# Editing a nanobody against a TetR-type protein from Liquorilactobacillus satsumensis

Target, an HTH tetR-type domain-containing protein: MTLQKQTSRHGKQLEMAILTTVWEQINKVGYQELTIKEVAQLAHTNTNTVYRHWQNKAVLVLAACAQFGPKPKNTAFQYWKAAR

Starting nanobody (both chains numbered sequentially): QVQLAESGGGLVQAGGSLRLSCAASGRTSSLYFWGWFRQAPGKERDFVAGIFLSDGTTYYADSVKGRFTITRDNYKNTLYLQMDSLKPEDTAVYYCKGLVVIDGGLRTEDVWGQGTLVTVSS

Modelled complex:
């Protein structure tokens, strides 16, 4: 079992796995403790792959909140209002 | 794709009122957050008011609470900002902004209008 086999997932499947990981980590440890490096590790991918799809942590969190529902709506809102 | 267009800006005396409108067109069902920002001369763009479209929750900057009211007309796909008790410090270009969900829910994108000028004279 190697990490290289995990990187062969098709694009949407990998993106969904990343967002699922983000959602689980937000619910488990909260936003302040969430890191792109840890998300990549838990999703069995690398940080470059995550950044290719979401340019920063705020964009990634917004996408996860949009995908999985409104529970952290106040947190998602804070990210949205801070963007410029 | 969503497009936003503001209207309703103008010149108003301090203490007066003004209502801004933001008309949305395109795939408006993809809007997640919808709101107003403003940029005063020489200042950075600041949040004014917003709404979470899923449940209607509203948010206001402290500087406008009690004076400004955000509302939405689902039939017209239009967002409103009612501005009462206006002050010279409210003078700014007001921008409508939306957060849209795209790519089957995998991404989000910010959409901005072109802005409408509000001038509050003393």
């Amino acid at each position: 079992m190697t990490l290289q086999k995990q990187t062969s997932r098709h694009g949407k499947q990998l993106e969904m796995a990343i967002l699922t990981t983000v959602w689980e980590q937000i619910n488990k440890v909260g936003y302040q403790e969430l890191t792109i490096k840890e998300v990549a590790q838990l999703a069995h991918t690398n940080t470059n792959t995550v950044y290719r799809h979401w340019q920063n942590k705020a964009v990634l969190v917004l996408a996860a909140c949009a995908q999985f529902g409104p529970k952290p709506k106040n947190t998602a809102f804070q990210y949205w209002k801070a963007a410029r | 794709q969503v497009q936003l267009a503001e209207s309703g800006g103008g010149l108003v005396q301090a203490g007066g009122s003004l209502r801004l409108s933001c008309a949305a067109s395109g795939r408006t069902s993809s809007l997640y957050f919808w709101g107003w920002f403003r940029q005063a001369p020489g200042k950075e763009r600041d949040f004014v008011a917003g709404i979470f479209l899923s449940d209607g929750t509203t948010y206001y900057a402290d500087s406008v609470k009690g004076r400004f009211t955000i509302t939405r007309d689902n039939y017209k796909n239009t967002l409103y900002l009612q501005m009462d008790s206006l002050k010279p410090e409210d003078t700014a270009v007001y921008y409508c902004k939306g957060l849209v969900v795209i790519d089957g829910g995998l991404r989000t994108e910010d959409v901005w209008g072109q802005g409408t000028l509000v001038t509050v004279s003393s």

All structures and binding effects here were predicted computationally, not measured.

## F33Y, G35Y and Y59D

In the nanobody, Phe33 (CDR1) packed against target Ala76, Phe77 and Trp80, Gly35 grazed Trp80, and Tyr59 (CDR2) contacted Asn74 and Phe77. The mutant was a predicted loss and was dropped. It had no reliable pose; crowding near Trp80 or the missing ring at position 59 may have been responsible.

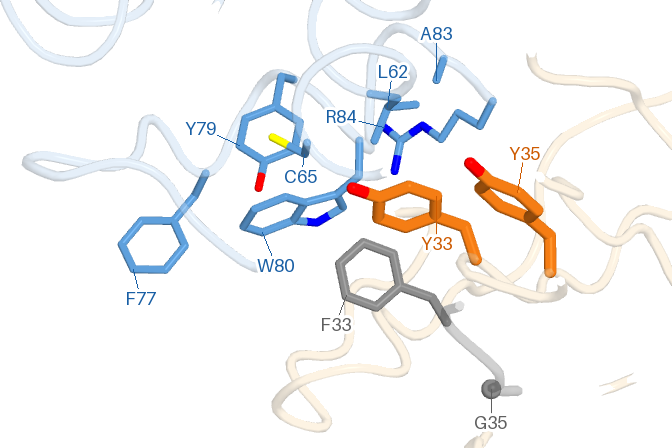
F33Y and G35Y near target Phe77, Tyr79 and Trp80, with old side chains gray, new ones orange and target residues blue. The close-ups each come from a single predicted structure, whose polar contacts are dashed; the text counts only contacts that most of the models share.

## L106F

Leu106 in CDR3 lay against target Lys12, Glu15 and Met16, its backbone hydrogen-bonded to Trp54. Phenylalanine was expected to enhance affinity, and this mutant became the parent sequence. The ring kept those contacts and reached target Leu19, probably filling a greasy patch more completely.

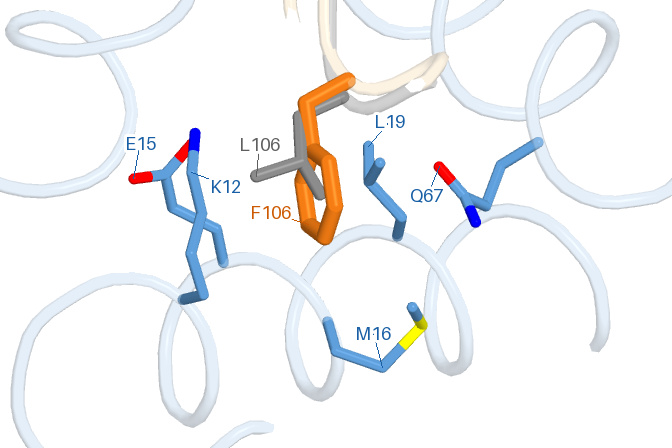
L106F with target Lys12, Glu15, Met16 and Leu19.

## G104K and D110L

In CDR3, Gly104 skimmed target Gln67, and Asp110 only brushed Trp80 and Ala83. The pair gave a predicted gain and was kept. Lys104 hydrogen-bonded to target Gln67 through its backbone, and Leu110 packed on Ala83. Removing a charge from nonpolar surroundings plausibly helped, though neither edit was tested alone.

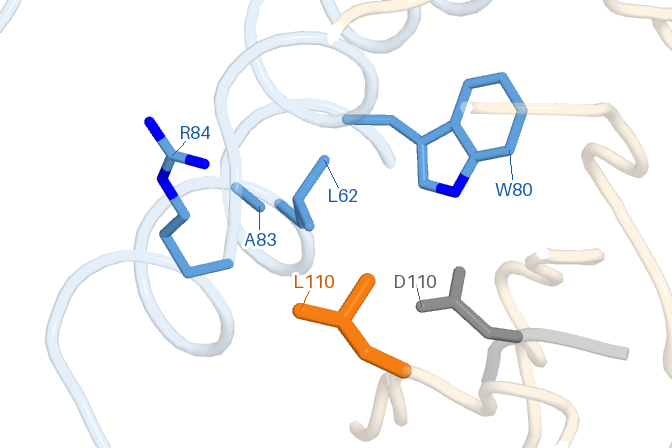
D110L with target Leu62, Trp80 and Ala83.

## G35I, D55Y and K104S

Gly35 sat at the edge of target Trp80, Asp55 (CDR2) formed a salt bridge with Lys73, and the backbone of Lys104 bonded to Gln67. A large predicted loss ruled this mutant out. No dependable pose emerged, leaving added bulk and the removed salt bridge among the possible causes.

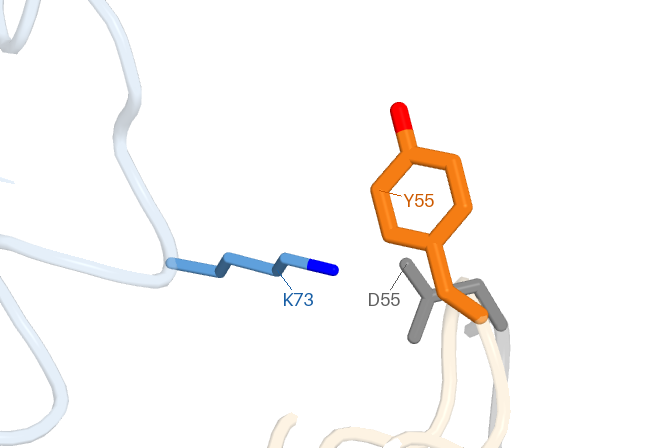
D55Y beside target Lys73, laid onto the parent's pose.

## F33M

Phe33 rested on target Lys73, Ala76, Phe77 and Trp80. Methionine was expected to reduce affinity and was not kept. It lost the Lys73 contact, and a flexible chain probably fitted the target's aromatic residues less well than a flat ring.

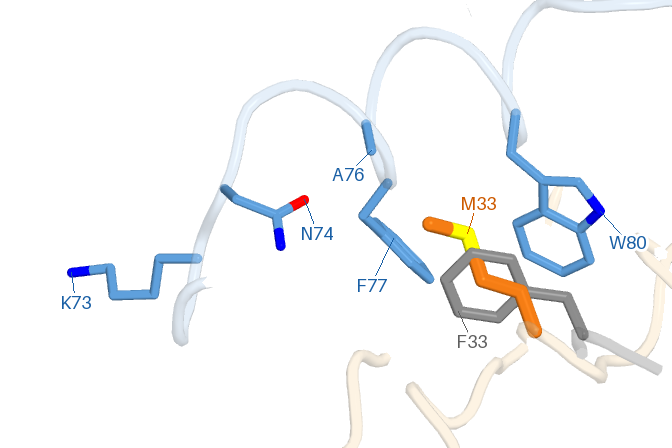
F33M with target Lys73, Ala76, Phe77 and Trp80.

## L99N and G105I

Within CDR3, Leu99 packed on target Leu62 and Trp80, while Gly105 lay lightly against Ala63, Ala66 and Gln67. The predicted loss was large, so the parent sequence stayed. The mutant could not be placed confidently. Isoleucine may have crowded the loop, or asparagine may have suited its hydrophobic neighbours poorly.

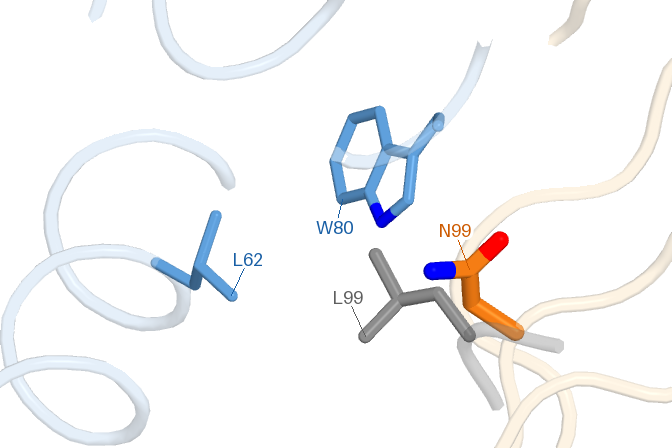
L99N with target Leu62 and Trp80.

## S30G, F33A and F106L

Ser30 in CDR1 had no lasting contact, Phe33 lay on the target's Phe77 and Trp80 patch, and Phe106 covered the patch around Met16. These edits were expected to reduce affinity sharply and were discarded. Gly30 remained uninvolved, Ala33 kept only target Trp80, and Leu106 lost Leu19, Gln67 and the Trp54 bond. Shrinking both rings likely left too little buried surface.

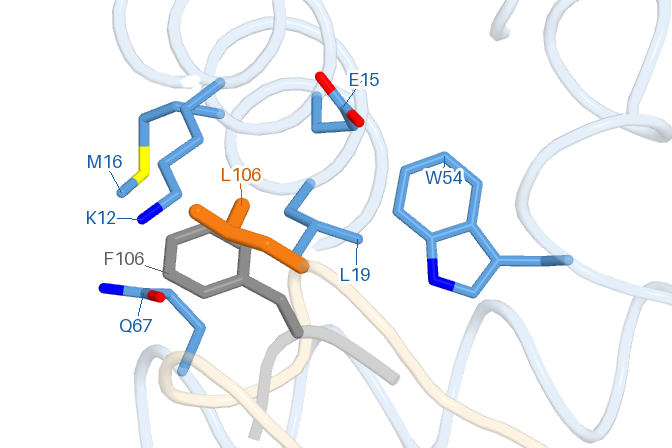
F106L with target Met16, Leu19, Trp54 and Gln67.

## Y59F and L99Q

Tyr59 leaned on target Phe77, and Leu99 on Leu62 and Trp80. This mutant was set aside as a large predicted loss. Its pose was uncertain. Since position 59 kept its ring, a polar amide among hydrophobic residues was the likelier culprit, although that was not isolated.

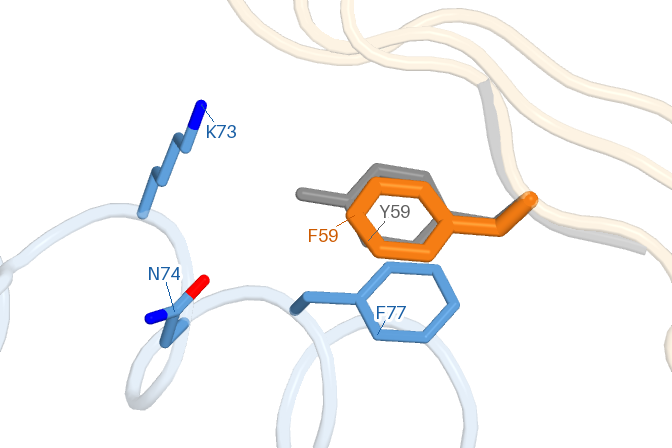
Y59F near target Asn74 and Phe77, laid onto the parent's pose.

## W34M and F52D

Trp34 (CDR1) hardly met target Trp80, and Phe52 (CDR2) packed on Lys73. The edits were expected to enhance affinity and joined the parent sequence. Both new residues made only glancing contact, and nanobody Thr57 lost its bond to Lys73. An acid near lysine may be favorable, but the contacts did not explain the result.

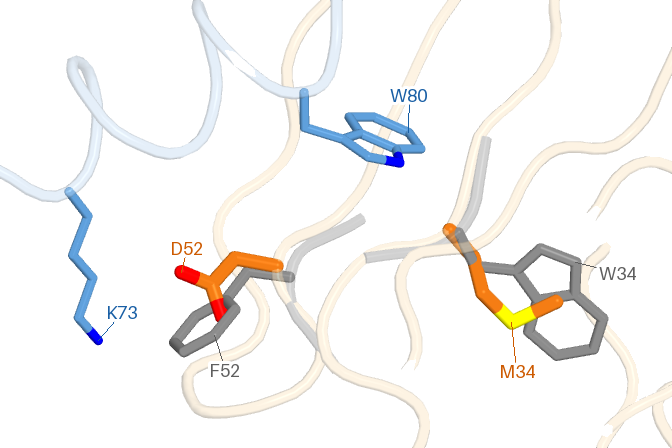
F52D and W34M with target Lys73 and Trp80.

## I51L, K97H and T108I

Ile51 (CDR2) grazed target Phe77. In CDR3, Lys97 packed on target Trp80 and bonded to the backbones of Trp80 and Ala83, while Thr108 bonded to the Val59 backbone and touched Leu62 and Ala63. A predicted gain made this mutant the parent sequence.

The pose shifted. His97 packed on and hydrogen-bonded to target Tyr79, Ile108 covered Val59 and Ala63 with its backbone bonded to Gln55, and Leu51 brushed Trp80. Nanobody Phe33 left Phe77 and gained Leu62 and Tyr79. The new arrangement probably mattered, but no single edit could be credited.

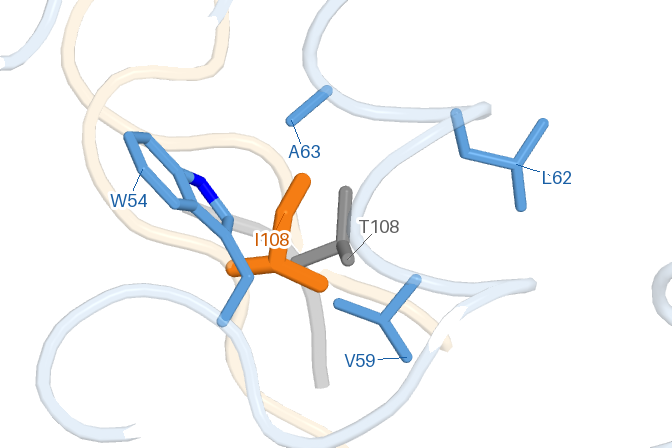
T108I with target Val59, Leu62 and Ala63.

## L99F

Leu99 now packed on target Tyr79. Phenylalanine was expected to reduce affinity greatly and was rejected. The ring added target Leu62, Ala82 and Ala83, but nanobody Arg45 lost its bond to Arg84, and Asp103 came near the like-charged target Glu15. The extra bulk seemingly disturbed the fit elsewhere.

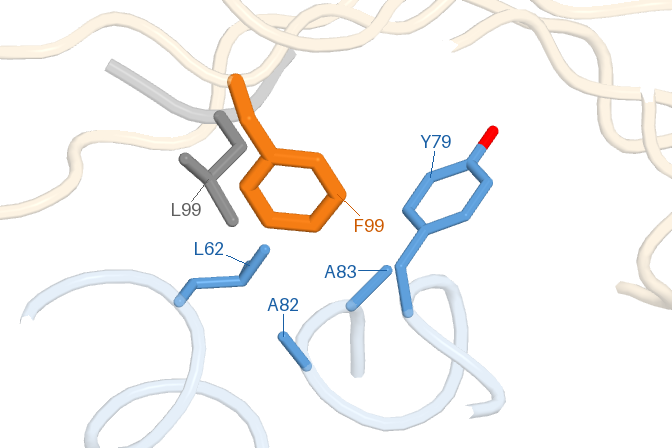
L99F with target Leu62, Tyr79, Ala82 and Ala83.

## M34L, G50N and L99Y

Met34 and Gly50 (CDR2) both skimmed target Trp80, and Leu99 sat on Tyr79. The result, a large predicted loss, was not carried forward. Leu34 and Asn50 made little or no contact. Tyr99 packed on target Leu62 and Trp80, while nanobody His97 lost Tyr79, again suggesting that a ring at 99 was too big.

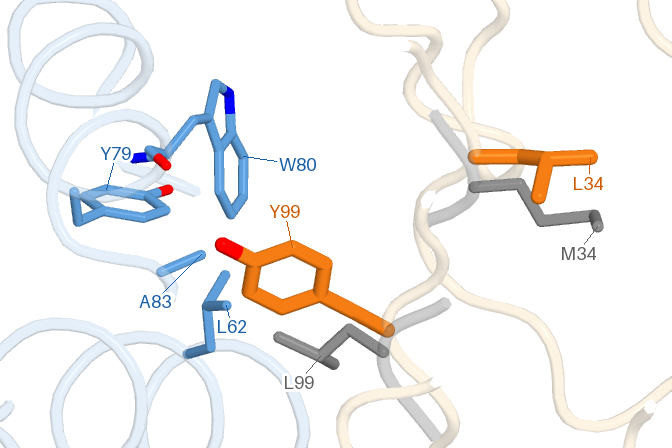
L99Y and M34L with target Leu62, Tyr79 and Trp80.

## G105H

The backbone of Gly105 hydrogen-bonded to target Trp54. Histidine alone brought a large predicted loss and was dropped. No trustworthy pose was found. As with the earlier isoleucine, there may have been no room for a side chain, or the loop may have needed glycine's flexibility.

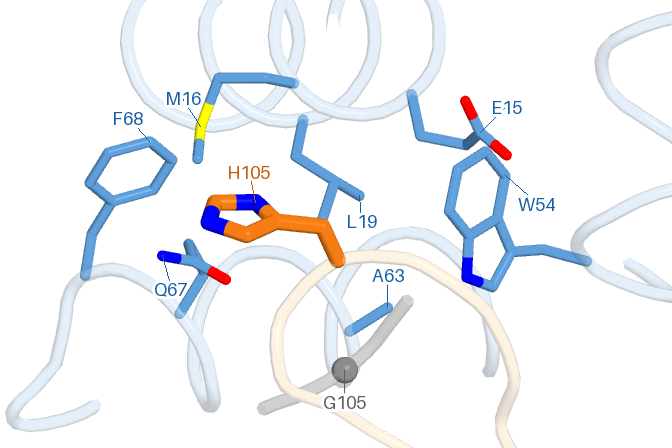
G105H near target Trp54, Ala63 and Gln67, laid onto the parent's pose.

## M34F and I108D

Met34 scarcely reached target Trp80, whereas Ile108 packed on Val59 and Ala63 and bonded to Gln55 through its backbone. The pair was expected to reduce affinity severely, leaving the parent sequence unchanged. The pose was unresolved, but burying aspartate against nonpolar residues would plausibly be costly.

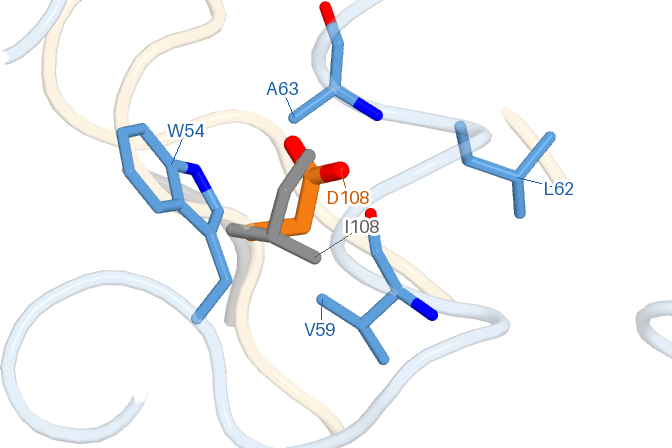
I108D near target Val59 and Ala63, laid onto the parent's pose.

## Y32E and F106N

Tyr32 (CDR1) lay along target Lys71, and Phe106 on Lys12, Glu15, Met16 and Leu19. Replacing both meant a large predicted loss, and neither edit was kept. The complex had no well-defined pose, perhaps because small polar groups could not supply the rings' packing.

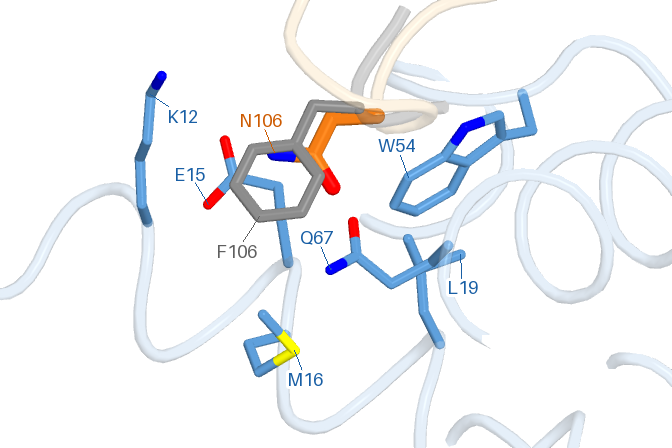
F106N near target Met16 and Leu19, laid onto the parent's pose.

## L99S and L110I

Both leucines packed on target Tyr79. Predicted affinity was essentially unchanged, and the parent sequence was retained. Ser99 only grazed target Leu62 and Tyr79, and Ile110 moved to Val59. New packing by nanobody Tyr32 and His97 may have offset lost hydrogen bonds. Position 99 could thus be small and polar, at least alongside Ile110.

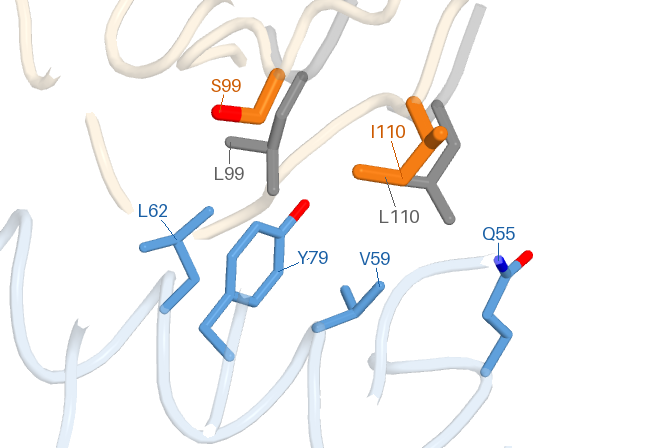
L110I and L99S with target Val59, Leu62 and Tyr79.

## K104M

Lys104 made a backbone-to-backbone hydrogen bond with target Gln67. Methionine was expected to reduce affinity substantially and was not adopted. Its backbone still bonded to Gln67, but the pose shifted, returning nanobody Phe33 to target Phe77 and away from Tyr79. Lysine may have helped set the orientation, though its contacts did not show how.

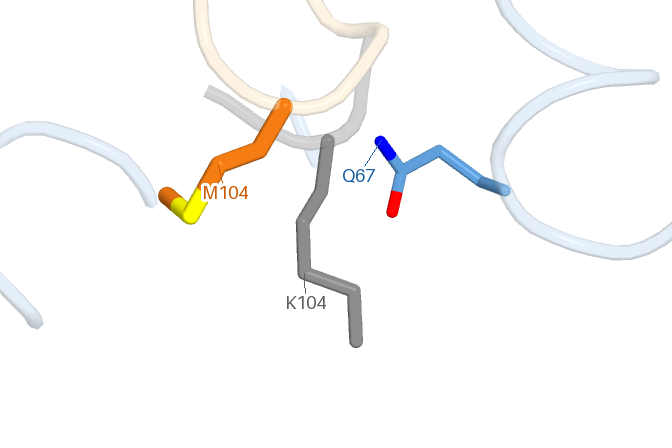
K104M beside target Gln67.

## D103I and F106I

Asp103 in CDR3 formed a salt bridge with target Lys12, and Phe106 covered the neighbouring patch. A large predicted loss followed, and the mutant was discarded. It lacked a credible pose; losing the charge pair, the ring or both could account for that.

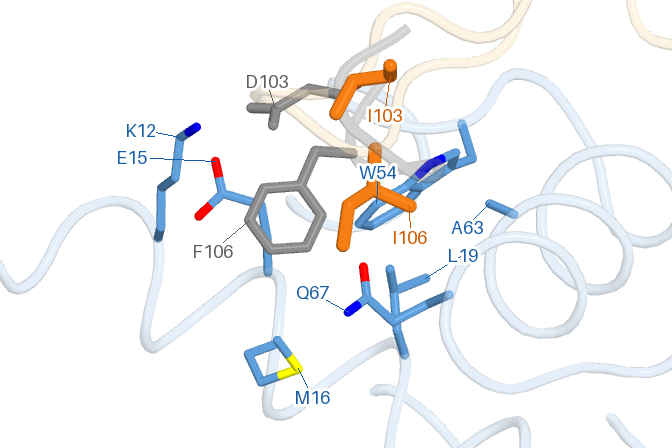
F106I and D103I near target Lys12, Glu15 and Met16, laid onto the parent's pose.

## H97K, K104G and F106L

His97 engaged target Tyr79, Lys104 bonded to Gln67, and Phe106 reached Met16 and Leu19. Restoring the starting residues was expected to reduce affinity heavily, so the parent sequence stood. The pose shifted, with Lys97 returning to target Trp80 and Ala83. Gly104 kept the Gln67 bond, but Leu106 lost Met16 and Leu19. Both the reorientation and the thinner packing probably contributed.

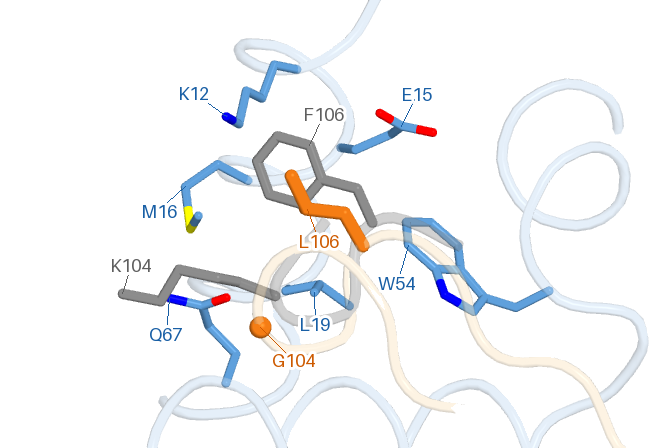
F106L and K104G with target Met16, Leu19 and Gln67.

## The best design and what this target wants

The best design carried W34M, I51L, F52D, K97H, G104K, L106F, T108I and D110L, with a confidently modelled interface and a large predicted gain over the start.

Final nanobody: QVQLAESGGGLVQAGGSLRLSCAASGRTSSLYFMGWFRQAPGKERDFVAGLDLSDGTTYYADSVKGRFTITRDNYKNTLYLQMDSLKPEDTAVYYCHGLVVIDKGFRIELVWGQGTLVTVSS

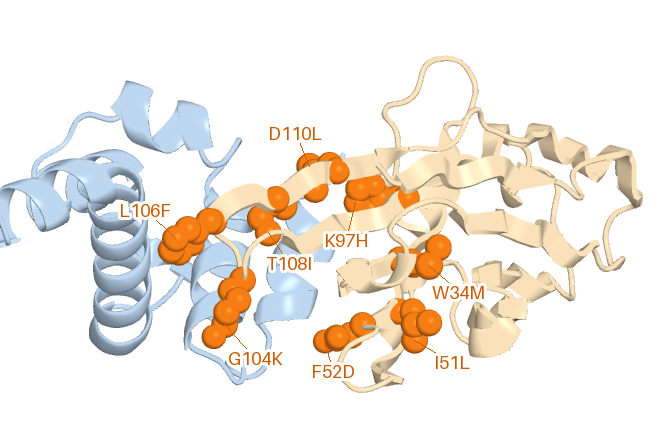
The whole final complex, with the target pale blue, the nanobody pale orange and changed side chains as orange spheres.

The predictions favored covering two largely hydrophobic target patches. Around Met16 and Leu19, the nanobody did best with phenylalanine at 106, next to glycine at 105, whose backbone bonded to target Trp54. Around target Tyr79 and Trp80, they favored phenylalanine at 33, supported by the nanobody's framework Phe37 and Phe47 and by Tyr59. Its His97, Leu110 and Ile108 also fitted well, the last on target Val59 and Ala63, though each arrived with other edits.

Nanobody acids complemented the target's basic residues in the final model: Asp103 with Lys12, Asp52 with Lys71, and Glu44 with Arg84. Lysine was preferred at nanobody position 104, even though its contact was through the backbone.

The predictions argued against aromatic rings at nanobody position 99, side chains at 105, methionine at 104, and giving up the ring at 33 or 106. Less certainly, they disfavored an acid at 108 and bulk at 35.